# Editing a minibinder against a flavodoxin

The surface the binder covered on this Oceanospirillales flavodoxin comprised two helical stretches bearing charged side chains and the adjoining loops, which exposed hydrophobic ones. The binder, 72 residues long, laid its first two helices across it. All structures and changes in binding described here were computed, and none was measured.

Target sequence: MKTIYIPVGTVTGTAQAVADQVASALTEQGHQVVVDAAPSIAHLNVQAFDAILVVTATTGQGDIPDNLLPFYSELGDVFPLQTGKPFGVIALGDSSYMNFCGAGEKMEERLFELQAVAPVPKVTIDATETVTPDDDALFWLKEWIEVALAS

Starting binder: GLSPAELRREEEKEDLRKRLKKAAEVILELYEEGEYEIMRGVYEFFLKKRSEMLENFGELPEIPKEVEEVMN

Predicted complex (target, then binder):
Amino acid sequence: MKTIYIPVGTVTGTAQAVADQVASALTEQGHQVVVDAAPSIAHLNVQAFDAILVVTATTGQGDIPDNLLPFYSELGDVFPLQTGKPFGVIALGDSSYMNFCGAGEKMEERLFELQAVAPVPKVTIDATETVTPDDDALFWLKEWIEVALAS
Amino acid sequence: GLSPAELRREEEKEDLRKRLKKAAEVILELYEEGEYEIMRGVYEFFLKKRSEMLENFGELPEIPKEVEEVMN
Repeated sequence: MKTIYIPVGTVTGTAQAVADQVASALTEQGHQVVVDAAPSIAHLNVQAFDAILVVTATTGQGDIPDNLLPFYSELGDVFPLQTGKPFGVIALGDSSYMNFCGAGEKMEERLFELQAVAPVPKVTIDATETVTPDDDALFWLKEWIEVALAS
Repeated sequence: GLSPAELRREEEKEDLRKRLKKAAEVILELYEEGEYEIMRGVYEFFLKKRSEMLENFGELPEIPKEVEEVMN
């Protein structure tokens, strides 16, 4: 059993729905999951989570959604080291816009800065290529679970 | 003053400066704690972002003297 923190960045609710499906899949495997649409360092520190799994949409020109932006900024300002902690990123975007999945890229970079590790590369889910982003996320999640949660 | 695009660019540059400063502080804290391997990882991040400052904004921030000393 592992404990996973899932900070969510969402604009229209699609990323939230994906995060909820991912959380259900993790719970079915016996893990404890916190899905957080108002993430903060205080929430991250409520307990010693075994892993971080970011699920985020992208807005504007590759910008982080408003609900996730305070967490992103706080991570940079406080620099809370996450040395060796496995993380994943499920990034939603639209390749017809500039900086495809830019929010996911920014969160990935921020977690690398904090010395966390990504055992599996982030997944990018393109709205121009699928109407079922939860299927893509769940497919990617199978490998992430095997590699990131194996200890 | 600045156009929206120029303002965004200045905000990005200032954010990068703040992150470099914070990373330098963390490096020094890790040195004092004897966590040298983690310190080197944060230093690699610091150098990468310093290079991005040069590439994206044409400015090469100084490496603080204290950081240079502990990394040697």

Initially, binder helix 1 met the target's Val78, Phe79, Leu81, Arg110 and Glu113, while helix 2 met Phe79, Thr83, Glu109, Glu113 and Gln115. Each step edited the incumbent, the best binder up to that point.

## Step 1: Y43K/F57Y

The predicted effect of Y43K/F57Y on binding, judged against the starting design, was an improvement. Neither helix 2 position touched the target steadily, before or after. The binder's Arg19 gained contact with target Gly76, but the contacts offered no direct explanation. Both edits were kept.

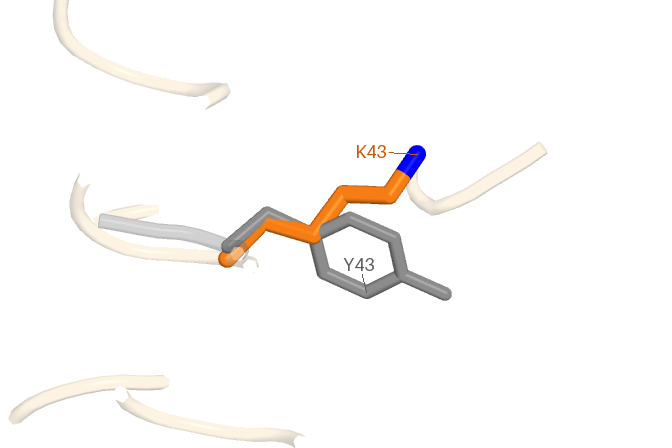
Y43K, with no target residue near enough to draw; close-ups show old side chains in gray, new ones in orange and target residues in blue. Dashes in these pictures mark polar contacts in a single prediction; only those that persist from model to model count as bonds in the text.

## Step 2: K18R/F45M

K18R/F45M was predicted to be neutral for binding. On helix 1, arginine preserved the lysine's salt bridge to target Asp77; on helix 2, methionine lay against target Phe79 and Glu113 as phenylalanine had. Binder Lys49 gained a bridge to Glu113, while binder Gly41 lost its backbone hydrogen bond to Gln115. The incumbent stayed.

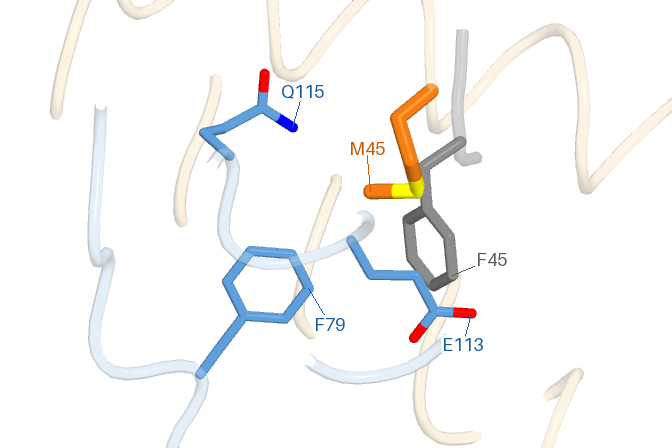
F45M beside target Phe79, Glu113 and Gln115.

## Step 3: I38L/K49I

I38L/K49I left the binder's predicted hold far looser, with no reliable placement on the target. On helix 2, Ile38 had rested on target Thr83 and Lys49 had paired with Glu109. Isoleucine offered that carboxylate no polar partner, a plausible cost, though the reshaping at 38 may also have mattered. Both were dropped.

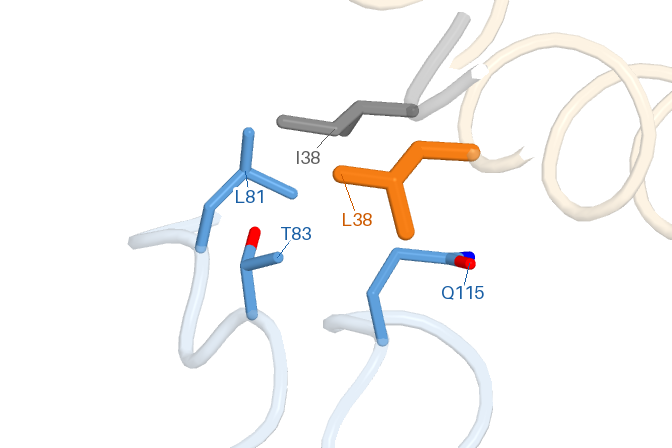
I38L with target Leu81, Thr83 and Gln115.

## Step 4: A23V/A24S

The computed effect of A23V/A24S was a reduction in binding. On helix 1, valine kept alanine's contact with target Phe79, and position 24 stayed out of the interface. Binder Arg19 and Gly41 lost their contacts with target Arg110 and Gln115, respectively. Serine may have weakened the helix, but the edits were not separated, and neither was kept.

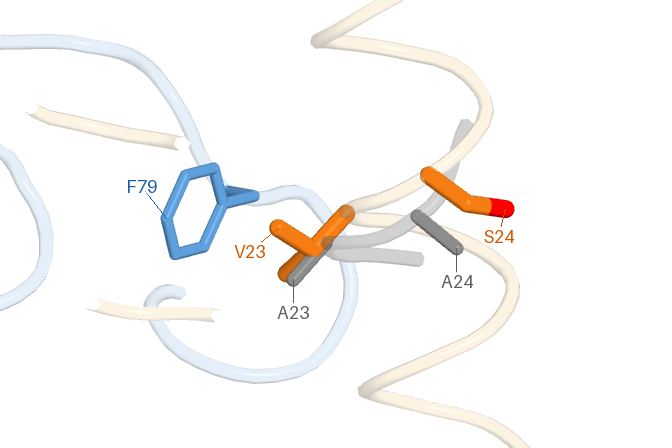
A23V/A24S near target Phe79.

## Step 5: V26D/V42H

V26D/V42H was neutral for predicted binding, although the binder adopted a different pose. Val26 on helix 1 and Val42 on helix 2 had covered target Phe79, also reaching Leu81 and Gln115, respectively. Now Asp26 only grazed target Phe112 and Gln115, while His42 lay against Phe112, Val117 and Ala118, hydrogen-bonding to the last one's backbone. The tie therefore did not show that the original patch accepted polar residues. The incumbent stood.

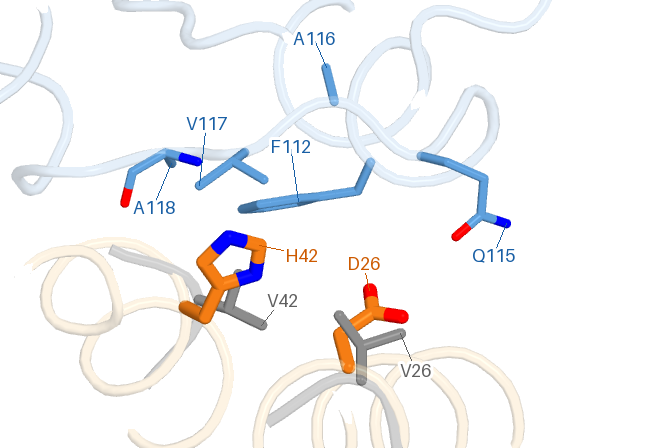
V42H/V26D, with the old binder overlaid on the new pose, near target Phe112, Gln115, Val117 and Ala118.

## Step 6: L30P/I38F

L30P/I38F loosened the predicted hold severely, and no dependable pose emerged. Binder Leu30 had touched target Leu81, and Ile38 had touched Thr83. Proline, lacking a backbone amide hydrogen, could have disrupted helix 1, and phenylalanine could have crowded the loop. Both were discarded.

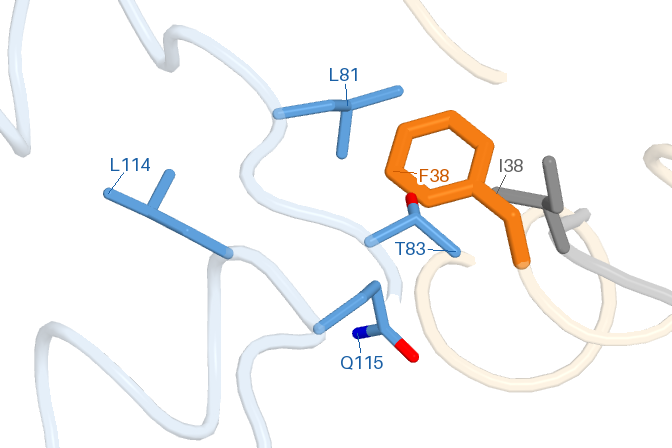
I38F, overlaid on the earlier pose, near target Leu81, Thr83 and Gln115.

## Step 7: K18R/K22R

Judged against the incumbent, K18R/K22R improved predicted binding. Binder Arg18 maintained the bridge to target Asp77. Farther along helix 1, Lys22 had leaned on target Val78 and Phe79; arginine gave up Phe79 but kept Val78 and hydrogen-bonded to its backbone. Guanidinium suits a backbone carbonyl, so that bond may have helped, though K22R was not tested alone. Both edits were carried forward.

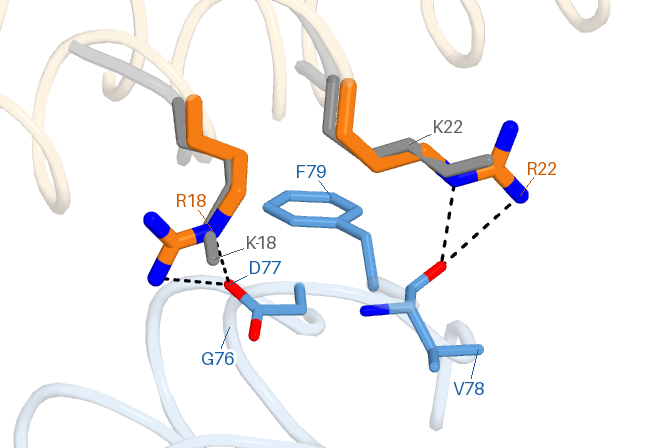
K22R/K18R beside target Asp77, Val78 and Phe79.

## Step 8: R19Y/R22W

R19Y/R22W was predicted to be strongly unfavorable, and the binder could not be placed with confidence. Binder Arg19 had touched target Gly76 and bridged to Glu113, despite sitting near the like-charged Arg110, and Arg22 had bonded to the Val78 backbone. Two bulky, uncharged rings presumably could not replace those polar links. The arginines stayed.

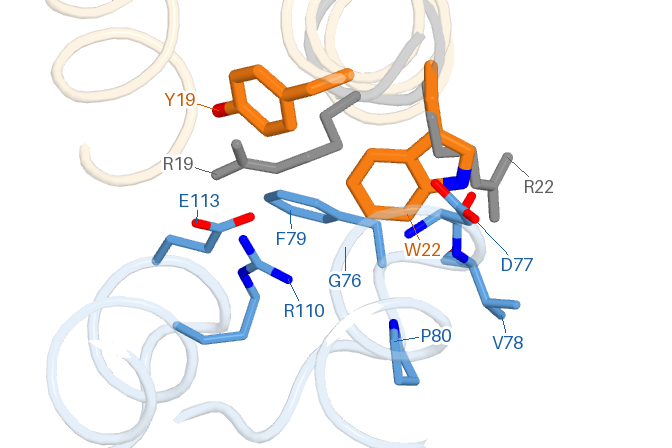
R19Y/R22W, overlaid on the earlier pose, near target Gly76, Val78, Arg110 and Glu113.

## Step 9: A23V/F45M

A23V/F45M left the modelled hold tighter than the incumbent's. Both binder positions still met target Phe79, and Met45 also met Glu113. Binder Lys49 added a bridge to Glu113, and Arg8 one to target Asp63. A larger side chain at 23 and a more flexible one at 45 may have fitted together around the ring. Each had appeared earlier without benefit, so their companions or the new background apparently mattered. Both were kept.

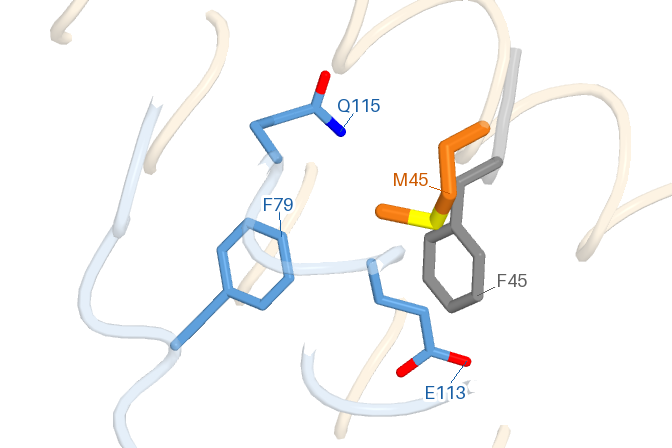
F45M against target Phe79 and Glu113.

## Step 10: V23I/Y31K/K65P

The effect of V23I/Y31K/K65P was a predicted reduction in binding. Binder Ile23 still touched target Phe79, but Val42 no longer did, perhaps displaced by the extra bulk. Position 31 on helix 1 and position 65 on helix 3 made no steady target contact, yet could have affected the fold. All were dropped.

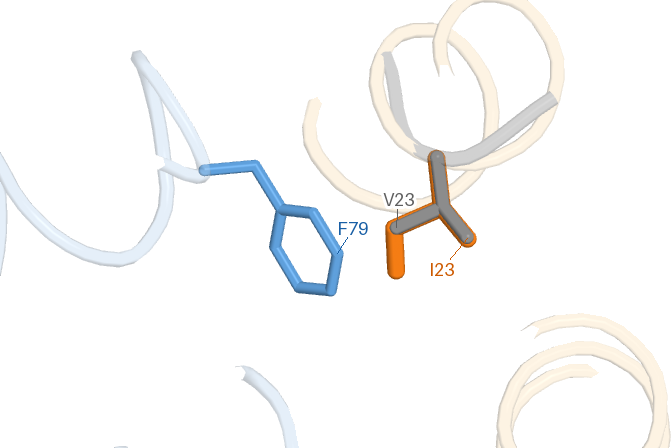
V23I next to target Phe79.

## Step 11: R18H/R19S

R18H/R19S was highly unfavorable for computed binding, yielding no trustworthy pose. The two binder arginines had bridged to target Asp77 and Glu113, respectively. Histidine and serine are shorter and largely uncharged, so helix 1 probably lost its grip on both acids. The incumbent remained.

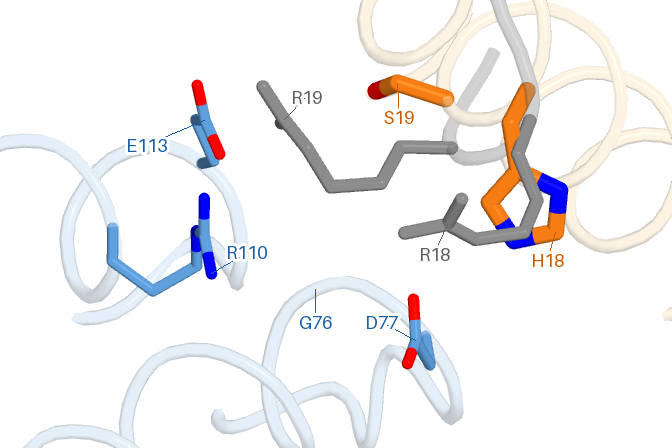
R19S/R18H with target Asp77, Arg110 and Glu113.

## Step 12: R8E/K49R

R8E/K49R left the predicted hold looser. On helix 1, Arg8 had bridged to target Asp63 while lying near Lys106; glutamate made no steady contact. Binder Arg49 retained the bridges to target Glu109 and Glu113, but Arg19 switched from Glu113 to Asp77. Either the charge reversal or that rearrangement could have been responsible, and neither edit was kept.

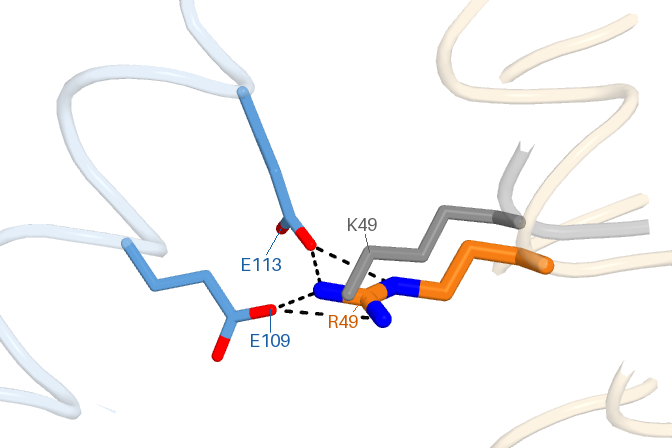
K49R facing target Glu109 and Glu113.

## Step 13: K48E/N56K

The predicted effect of K48E/N56K was neutral. Neither helix 2 position engaged the target steadily with either side chain, which probably explained the indifference to charge. The incumbent was unchanged.

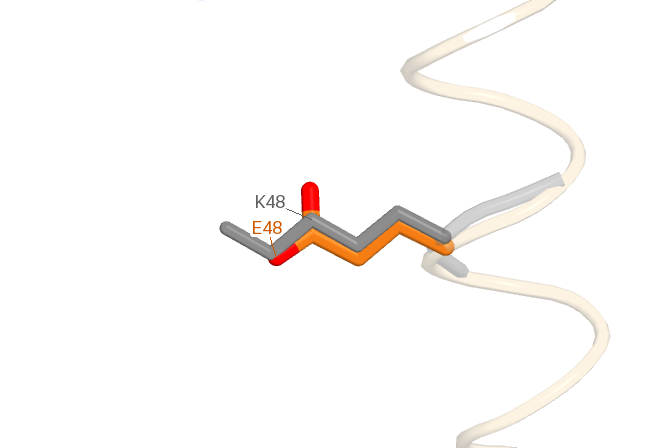
K48E, with no target residue within drawing range.

## Step 14: L30V/M45I/K49Y

L30V/M45I/K49Y was favorable for predicted binding. Binder Val30 only brushed target Leu81, which leucine had contacted fully, while binder Val42 moved from Phe79 to Leu81. Ile45 preserved the contacts with target Phe79 and Glu113. Tyr49 traded lysine's salt bridges for a hydrogen bond to Glu113 and lay against it. Binder Lys48, previously idle, now bridged to Glu109 and Glu113, as Arg19 released Glu113. This redistribution may have kept the acids paired while adding a ring's packing, but no edit was isolated. All three were adopted.

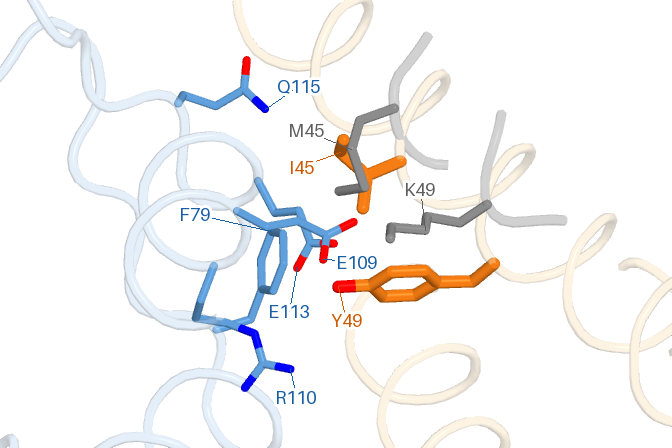
M45I/K49Y among target Phe79, Glu109 and Glu113.

## Step 15: V30I/I45Y

V30I/I45Y left the computed hold much looser. Binder Ile30 restored full contact with target Leu81. Tyr45 abandoned target Phe79 for Glu109, Phe112 and Glu113, hydrogen-bonding to Glu109, and binder Lys48 lost its bridge to Glu113. Since phenylalanine had been accommodated at 45, the hydroxyl may have drawn the ring away from Phe79. Both edits were rejected.

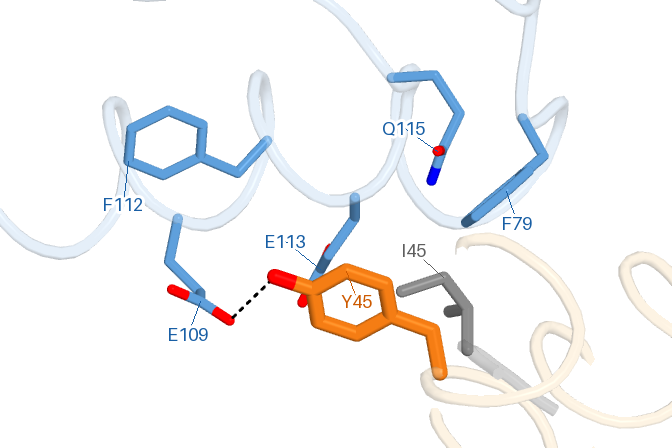
I45Y with target Phe79, Glu109, Phe112 and Glu113.

## Step 16: K21V/G41P/Y49K

The predicted effect of K21V/G41P/Y49K was a large reduction in binding, with no convincing pose. Binder Lys21 had made no steady contact, Gly41 had skimmed target Gln115, and Tyr49 had bonded to Glu113. Lysine had served at 49 before, so proline within helix 2 was the likelier, though unproven, cause. None was kept.

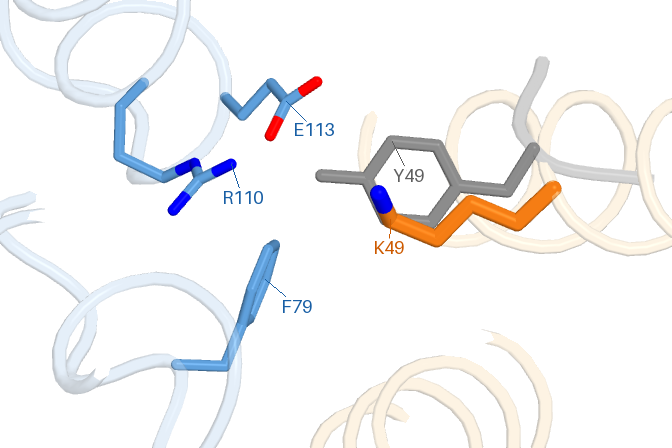
Y49K near target Phe79, Arg110 and Glu113.

## Step 17: R22L/V23F

R22L/V23F was predicted to be very unfavorable, leaving the binder's position unresolved. Leucine could not reproduce binder Arg22's hydrogen bond to the target's Val78 backbone, and phenylalanine probably overfilled the space where Val23 had met Phe79. The incumbent stood.

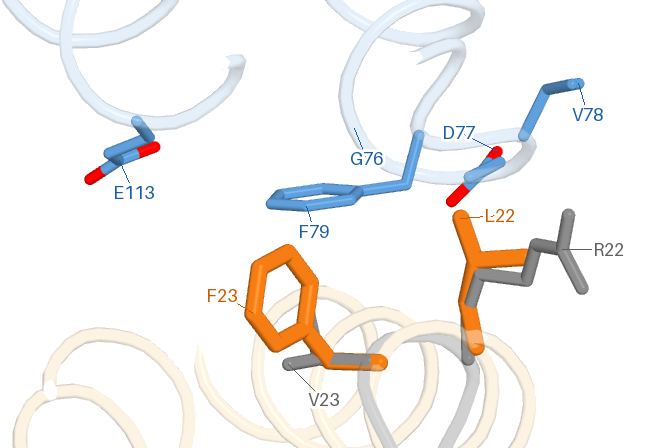
R22L/V23F, overlaid on the earlier pose, near target Val78 and Phe79.

## The final design and what the target wanted

The best design came from step 14 and carried K18R/K22R/A23V/L30V/Y43K/F45I/K49Y/F57Y relative to the start. It was predicted to bind far better, through a confidently modelled interface.

Final binder: GLSPAELRREEEKEDLRRRLKRVAEVILEVYEEGEYEIMRGVKEIFLKYRSEMLENYGELPEIPKEVEEVMN

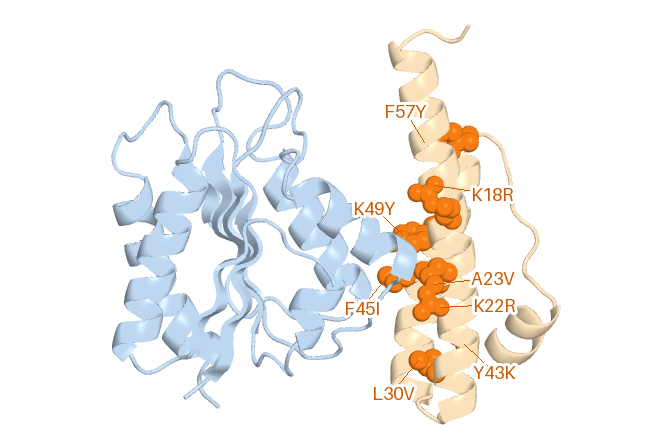
The final complex, with the target pale blue, the binder pale orange and side chains differing from the start as orange spheres.

The predictions favored moderately sized aliphatic side chains over the target's loop: binder Val23, Val26 and Ile45 around Phe79, Val26 and Val42 on Leu81, and Ile38 on Thr83. Around that center they favored long polar side chains, with binder Arg18 pairing with target Asp77, Arg19 resting by Gly76, and Arg22 bonding to the Val78 backbone. The target's Glu109 and Glu113 were best served by binder Lys48, with Tyr49 also bonding to Glu113.

With the caution that edits always came in groups, the predictions argued against prolines in the two contacting helices, anything larger than valine at binder position 23, replacing Ile38, tyrosine at 45, and stripping the positive charges from 18, 19 and 22.